# Side-chain variants of a nanobody against an ASCH domain-containing protein

The target is an ASCH domain-containing protein from Hyphomicrobiales.

Target sequence: MTAIIPTRGLIVREPWVSLLLSGEKTWELRGSRTARRGKTALIGSGTGTVLGEADLIDVVGPLSRADIGVSVDRHRVVRDWKTEAMPYANTYAWVFERPSRYPIARPYAHPPGAVIWVKL

Starting nanobody, numbered sequentially along the chain: EVQLLESGGGEVQPGGSLRLSCAASGFTFSSAAMSWYRQAPGKQREWVSTIWISGNTIYAESVKGRFTISRDNAKNTLYLQMSSLRAEDTAVYYCAAKRLDDDTGAVLTYWGQGTLVTVKP

Structure prediction before any mutation:
Amino acid sequence: MTAIIPTRGLIVREPWVSLLLSGEKTWELRGSRTARRGKTALIGSGTGTVLGEADLIDVVGPLSRADIGVSVDRHRVVRDWKTEAMPYANTYAWVFERPSRYPIARPYAHPPGAVIWVKL
Amino acid sequence: EVQLLESGGGEVQPGGSLRLSCAASGFTFSSAAMSWYRQAPGKQREWVSTIWISGNTIYAESVKGRFTISRDNAKNTLYLQMSSLRAEDTAVYYCAAKRLDDDTGAVLTYWGQGTLVTVKP
């Protein structure tokens, strides 16, 4: 178990990565779809480590402003969604379930230029 | 006054089908995301499915491929078509609505009273 991690990692900034790992956040908002599904390593942006994993089970969108506004309990991004700019021209929710934070964060070799996905 | 009134529950054999309805009043239905939840005896309430204002749908893994959520904004009605029913689907099913308050932007959540679905062993 501890010697095996998912083959793909998703780079996520704090506080969002910790909220995903706790299960408080299930929707990660992104500007595009992804076809990837299944076990996904969660990498804290700038940490050089895999913090844990969760299952990427679905992608929902494009979402309207109103859809995002009523879904704060899923994505945890608190804004005035009636008036503020959308985070992306087309906004999608990448849906995660079954998060698990590793007891010890696992180092990985960060490819130069990787900003979203990392092959592990 | 906001009301959500579920109907269509009943007893069914395994493998059977039921269609649940939720009649909504007292708010602008087309401006709300609508959900089904269920609560089995002795268990915590669990989310089943959501249909968003945009028409996007999402399902819990346990019901994917067997349940279909839909809405009719002209009739202010939410539906859940359930098929291939199993004993573990036995629960009280609840309709829920979420919308933004026009003045404050706060999320307002409304719940129905529930309708019982029993799948006989």
């Amino acid at each position: 178990m501890t010697a095996i991690i998912p083959t793909r990692g998703l780079i996520v900034r704090e506080p969002w990565v910790s909220l995903l790992l706790s299960g408080e956040k299930t929707w990660e908002l992104r500007g595009s779809r992804t076809a990837r599904r299944g076990k996904t390593a969660l990498i804290g942006s700038g940490t050089g480590t895999v913090l844990g994993e969760a299952d990427l089970i679905d992608v929902v969108g494009p979402l309207s402003r109103a859809d995002i506004g009523v879904s704060v309990d899923r994505h945890r991004v608190v804004r005035d969604w009636k008036t503020e700019a959308m985070p992306y021209a087309n906004t999608y929710a990448w849906v995660f379930e079954r998060p698990s934070r590793y007891p010890i964060a696992r180092p990985y070799a960060h490819p130069p230029g990787a900003v979203i996905w990392v092959k592990l | 006054e906001v009301q959500l009134l579920e109907s269509g529950g009943g007893e069914v054999q395994p493998g059977g089908s039921l269609r649940l309805s939720c009649a909504a009043s007292g708010f602008t239905f087309s401006s709300a995301a609508m959900s089904w939840y269920r609560q089995a005896p002795g268990k915590q309430r669990e989310w089943v499915s959501t249909i968003w204002i945009s028409g996007n749908t999402i399902y819990a893994e346990s019901v994917k491929g067997r349940f279909t959520i839909s809405r009719d904004n002209a009739k202010n009605t939410l539906y859940l078509q359930m098929s291939s029913l199993r004993a573990e689907d036995t629960a009280v099913y609840y309709c829920a609505a979420k919308r933004l308050d026009d003045d404050t932007g706060a999320v307002l959540t409304y719940w129905g009273q529930g309708t019982l679905v029993t799948v006989k062993p």

All structures and effects on binding described here are computed, reflecting how a modelled interface is judged, and none is measured.

## 1. N56S

The first round makes N56S in CDR2, and predicted binding is improved over the starting design. The binder's Asn56 lies against target Val60 and Gly61 and hydrogen-bonds to the backbone of Pro62. Serine gives up the Val60 contact but bonds to the backbone of both Gly61 and Pro62. Nearby, binder Ser54 also gains a bond to that proline's backbone and binder Ile53 settles against target Asp67, while binder Thr50 loses its bond to target Arg74.

A short hydroxyl side chain may let CDR2 fit more closely against the exposed main chain of this target loop. N56S is carried forward as the baseline.

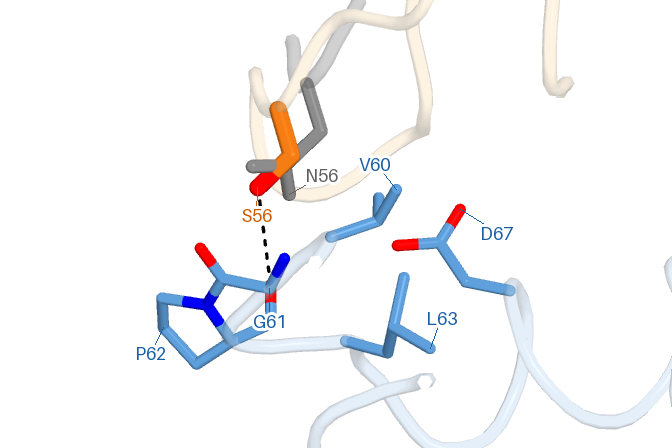
N56S beside target Val60, Gly61, Pro62, Leu63 and Asp67, with the old side chain in gray, the new one in orange and target residues in blue. Each close-up shows one of several predicted models, with close polar atoms joined by dashes; the text follows the consensus of the predictions, so the two can differ.

## 2. G105D

G105D, in CDR3, is predicted to weaken binding. Glycine and aspartate alike only graze target Lys82, so the added charge finds no salt bridge. Binder Asp101 and Thr104 gain backbone hydrogen bonds to that lysine, and the contacts therefore do not explain the loss. One possibility is that the loop depends on the conformational freedom of glycine, which the baseline keeps.

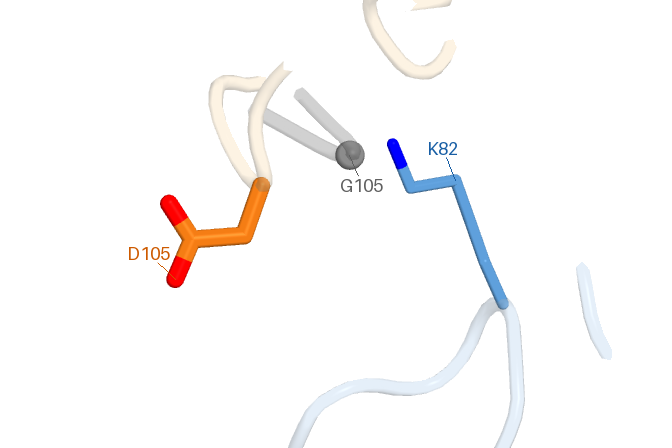
G105D with target Lys82.

## 3. A33V

The CDR1 mutation A33V brings a large predicted loss. The binder's Ala33 sits just within reach of target Asp67 and Val70, both helical residues. With valine, the complex cannot be modelled reliably, so there are no new contacts to inspect. The space beside the helix may accept a methyl group but not a branched side chain. Alanine stays.

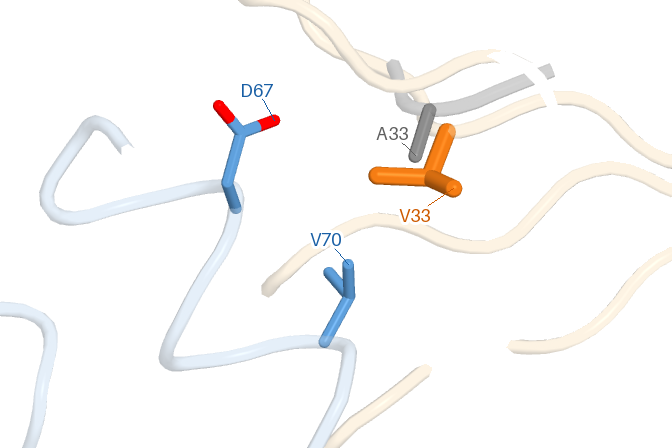
A33V near target Asp67 and Val70.

## 4. V107M

Predicted binding is sharply reduced by V107M in CDR3. In the baseline, Val107 lightly brushes target Gly69 and Val70, whereas the methionine variant has no dependable placement on the target. Both side chains are nonpolar, which suggests a problem of shape: the longer, more flexible methionine may not fit where compact valine does. The mutation is dropped.

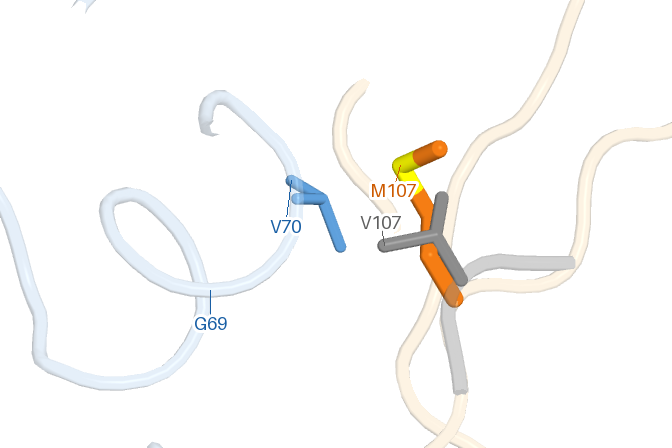
V107M near target Gly69 and Val70.

## 5. S56R

S56R is predicted to be very harmful. It removes the binder serine that hydrogen-bonds to the backbone of target Gly61 and Pro62, and no trustworthy arrangement of the complex emerges. Arginine can donate hydrogen bonds too, but its charged group lies at the end of a long chain, probably too far out to serve so close a contact. Ser56 is retained.

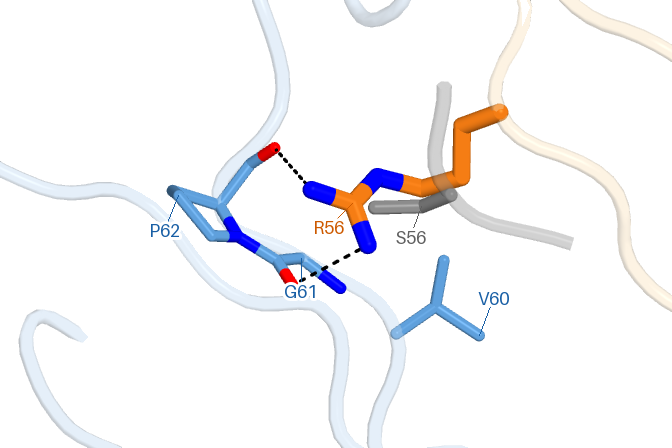
S56R beside target Val60, Gly61 and Pro62.

## 6. I53K

The CDR2 mutation I53K is predicted to diminish binding greatly. Binder Ile53 rests against target Ala66 and Asp67 and makes a backbone hydrogen bond to the latter. Lysine might seem a natural partner for that aspartate, but the variant's position on the target is too uncertain to interpret. The loss of a compact nonpolar cover for Ala66 is a plausible cause, and the baseline keeps isoleucine.

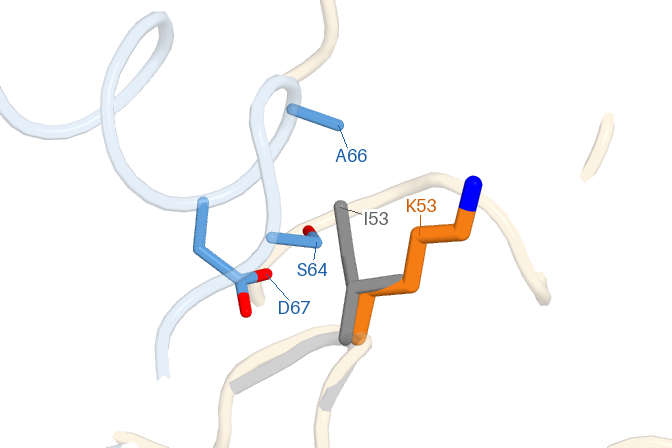
I53K with target Ser64, Ala66 and Asp67.

## 7. D101L

A large predicted loss follows from D101L in CDR3. Binder Asp101 has only a glancing contact with target Lys82, and the leucine variant yields no reliable complex. So faint a contact does not account for the result. The aspartate may help shape CDR3 or complement the nearby positive charge, neither of which leucine would do in the same way. Asp101 remains.

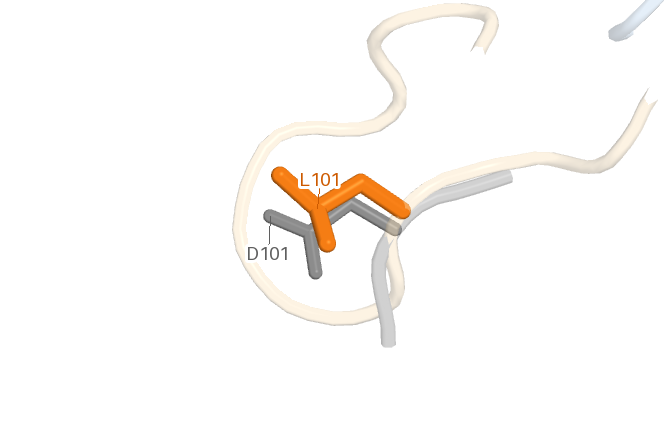
D101L, with no target residue close enough to be drawn.

## 8. S31D

S31D, in CDR1, is predicted to be helpful. Neither serine nor aspartate holds a steady contact with the target. Elsewhere, a close approach between like charges, binder Glu61 and target Glu97, disappears. That could relieve some repulsion, but its link to position 31 is unclear, and direct contacts leave the gain unexplained. The baseline becomes S31D/N56S.

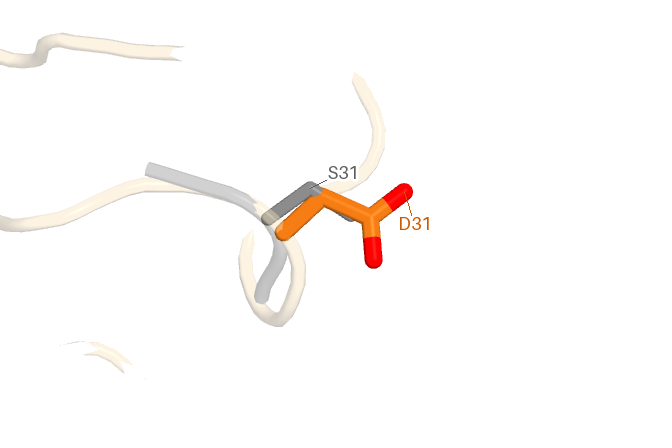
S31D, with no target residue near enough to appear.

## 9. G105Y

With G105Y, predicted binding is reduced. Where binder Gly105 only skims target Lys82, tyrosine lies against target Asp80, yet the added contact brings no net benefit. An acidic and an aromatic side chain have now both fared worse here, consistent with a CDR3 conformation that prefers no side chain at all. Glycine is kept.

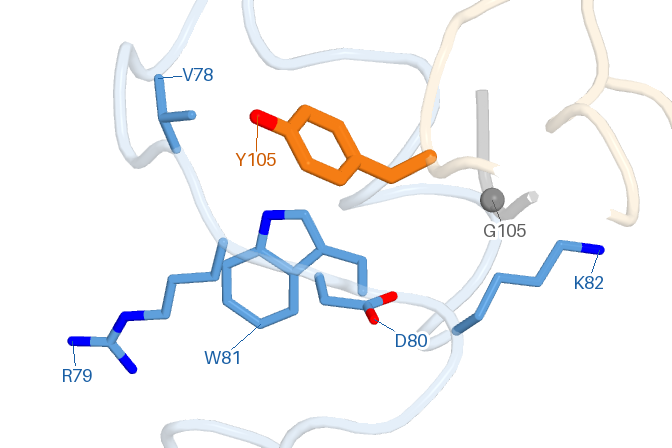
G105Y alongside the target stretch from Val78 to Lys82, including Asp80.

## 10. S56F

S56F is predicted to weaken binding severely. The binder loses the serine that bonds to the backbone of target Gly61 and Pro62, and the variant cannot be placed with confidence. A phenyl ring offers no substitute for the hydroxyl and, like arginine, probably demands more room than this target loop readily gives. The baseline is unaltered.

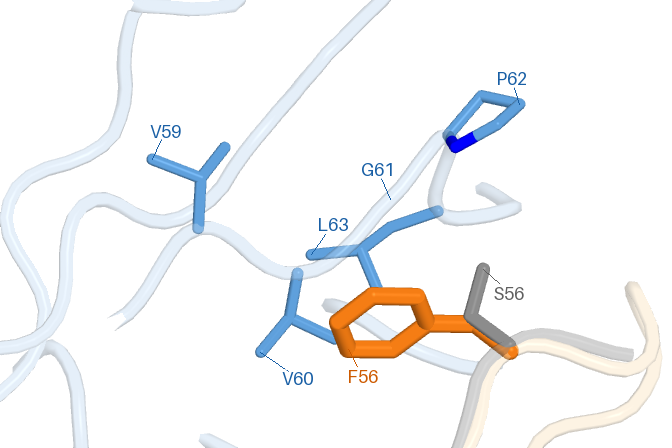
S56F laid onto the earlier design's pose, beside target residues Val59 to Leu63.

## 11. I58L

I58L, in CDR2, produces a large predicted gain. In the baseline, binder Ile58 contacts only target Val60, whereas leucine also reaches target Asp58 and Val95 on the same strand surface. Binder Trp52 adjusts as well: it gains contact with target Val60, leaves Leu63, and exchanges its packing against Ser71 for a hydrogen bond. Binder Ile53 loses its packing against target Asp67.

Leucine and isoleucine are isomers, so the benefit probably comes from shape, with a branch one carbon farther out spreading better over the target's valines. Binder Glu61 again approaches target Glu97, suggesting that this repulsion is tolerable. The baseline is now S31D/N56S/I58L.

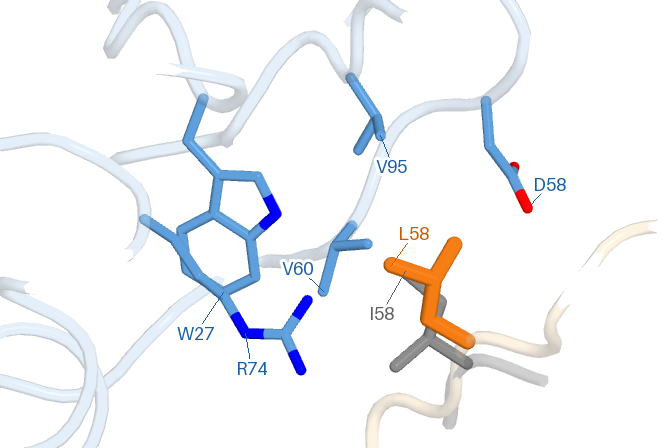
I58L among target Trp27, Asp58, Val60, Arg74 and Val95.

## 12. I53H

I53H is predicted to be harmful. Histidine preserves the backbone hydrogen bond to target Asp67 and adds a bond to target Ser64, but it loses the contact that isoleucine makes with Ala66. Taken with the lysine variant, this suggests that nonpolar contact with the helix is worth more here than an extra polar group. The binder keeps Ile53.

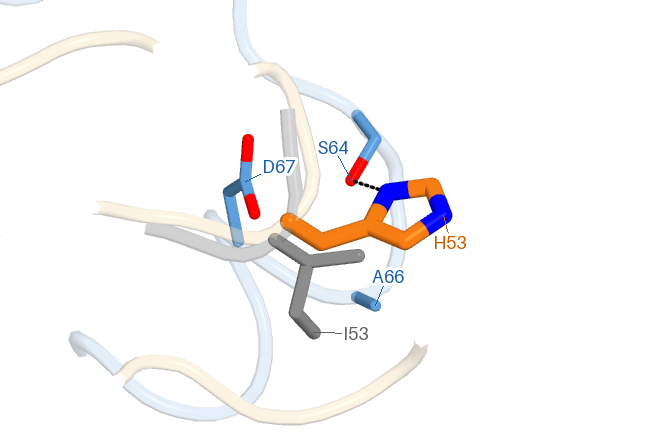
I53H with target Ser64, Ala66 and Asp67.

## 13. D102E

Predicted binding is essentially unchanged by D102E in CDR3. Glutamate makes the same backbone hydrogen bond to target Lys82 as aspartate and carries the same charge. An interaction made through the main chain would be expected to tolerate an extra methylene in the side chain. With no clear gain, Asp102 stays in the baseline.

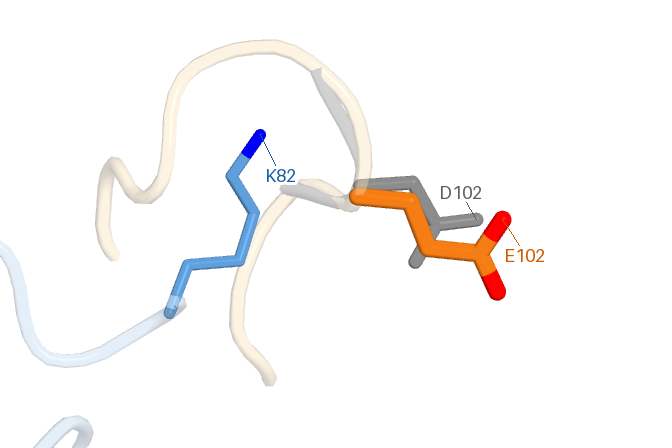
D102E with target Lys82.

## 14. T57F

The CDR2 mutation T57F is predicted to be harmless, though of no clear benefit. Threonine and phenylalanine each make only marginal contact with target Val60. Although binder position 57 lies between two sensitive positions, its side chain probably points away from the target, as alternate residues do in an extended chain. The mutation is not carried forward.

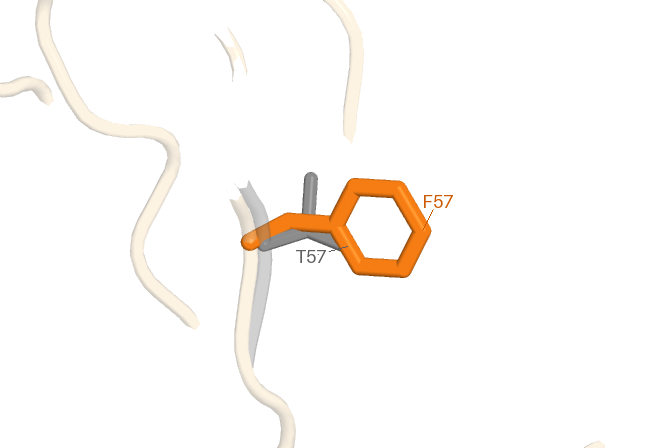
T57F, with no target residue within drawing range.

## 15. S56W

S56W gives a predicted loss. In this baseline, binder Ser56 hydrogen-bonds to the backbone of target Gly61; tryptophan instead lies across Gly61 and Pro62 and bonds to the proline's backbone. Its neighbours shift too. Binder Ser54 trades its bond to target Pro62 for one to Ser64, binder Leu58 gains contact with target Trp27, and binder Trp52 leaves target Val60. A salt bridge from binder Glu61 to target Arg98 is also lost.

The penalty is milder than for arginine or phenylalanine, so size alone does not order the variants. The indole's ability to donate a hydrogen bond, or the presence of Leu58 in this baseline, may soften the cost of bulk. Serine is retained.

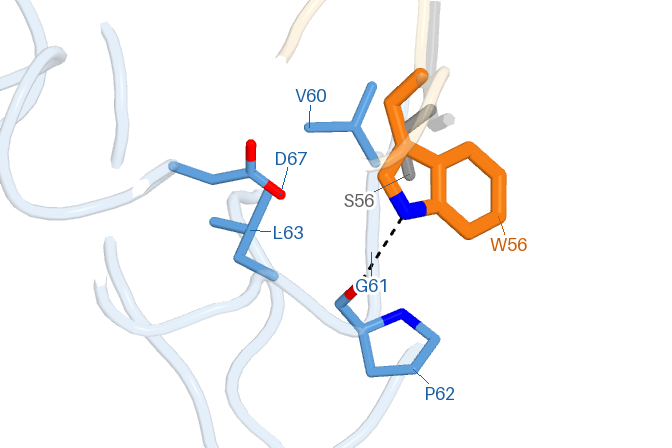
S56W beside target Val60, Gly61, Pro62, Leu63 and Asp67.

## 16. T104Q

T104Q, in CDR3, leaves predicted binding about the same. Both side chains sit at the fringe of target Lys82. Binder Asp103 loses its backbone hydrogen bond to that lysine without evident cost, suggesting that this particular bond contributes little. The baseline keeps Thr104.

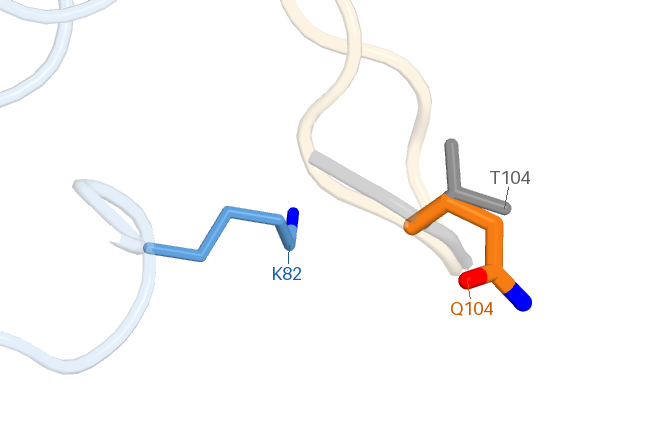
T104Q with target Lys82.

## What the predictions favor

The best design of the series is S31D/N56S/I58L, with a large predicted gain over the start and a confidently modelled interface.

Final sequence: EVQLLESGGGEVQPGGSLRLSCAASGFTFSDAAMSWYRQAPGKQREWVSTIWISGSTLYAESVKGRFTISRDNAKNTLYLQMSSLRAEDTAVYYCAAKRLDDDTGAVLTYWGQGTLVTVKP

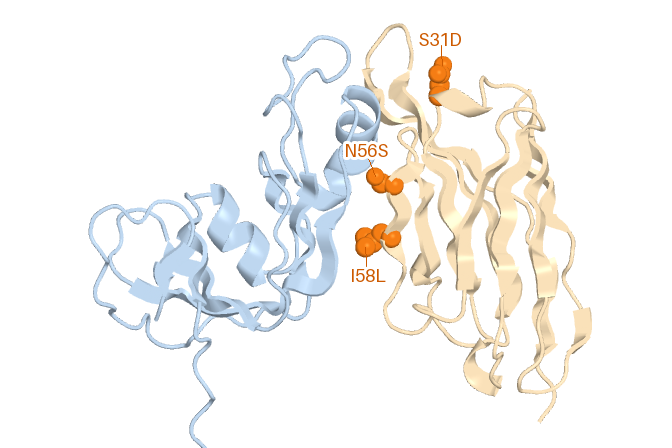
The whole final complex, with the target in pale blue, the binder in pale orange and the side chains that differ from the start as orange spheres.

CDR2 carries most of the modelled interface. Binder Trp52, never varied here, sets its aromatic ring against target Trp27, Val60, Asp67 and Arg74, and binder Ser54 hydrogen-bonds to target Pro62 and Asp67. Around them, the predictions favor nonpolar isoleucine at 53 against target Ala66, small polar serine at 56 against the loop backbone, and above all leucine at 58 over target Val60 and Val95.

In CDR3, binder Lys98, Leu100 and Val107 gather around target Val70, with compact valine preferred to methionine at 107. Salt bridges link binder Lys98 to target Asp73, and the framework's Glu61 and Lys64 to target Arg98 and Asp58, respectively. The predictions also favor alanine at binder position 33, glycine at 105 and aspartate at 31 and 101, despite their sparse or absent contacts, while 57, 102 and 104 tolerate the substitutions tried. They disfavor bulk at 33, 56 and 105, polar or charged replacements at 53, and leucine in place of the acid at 101.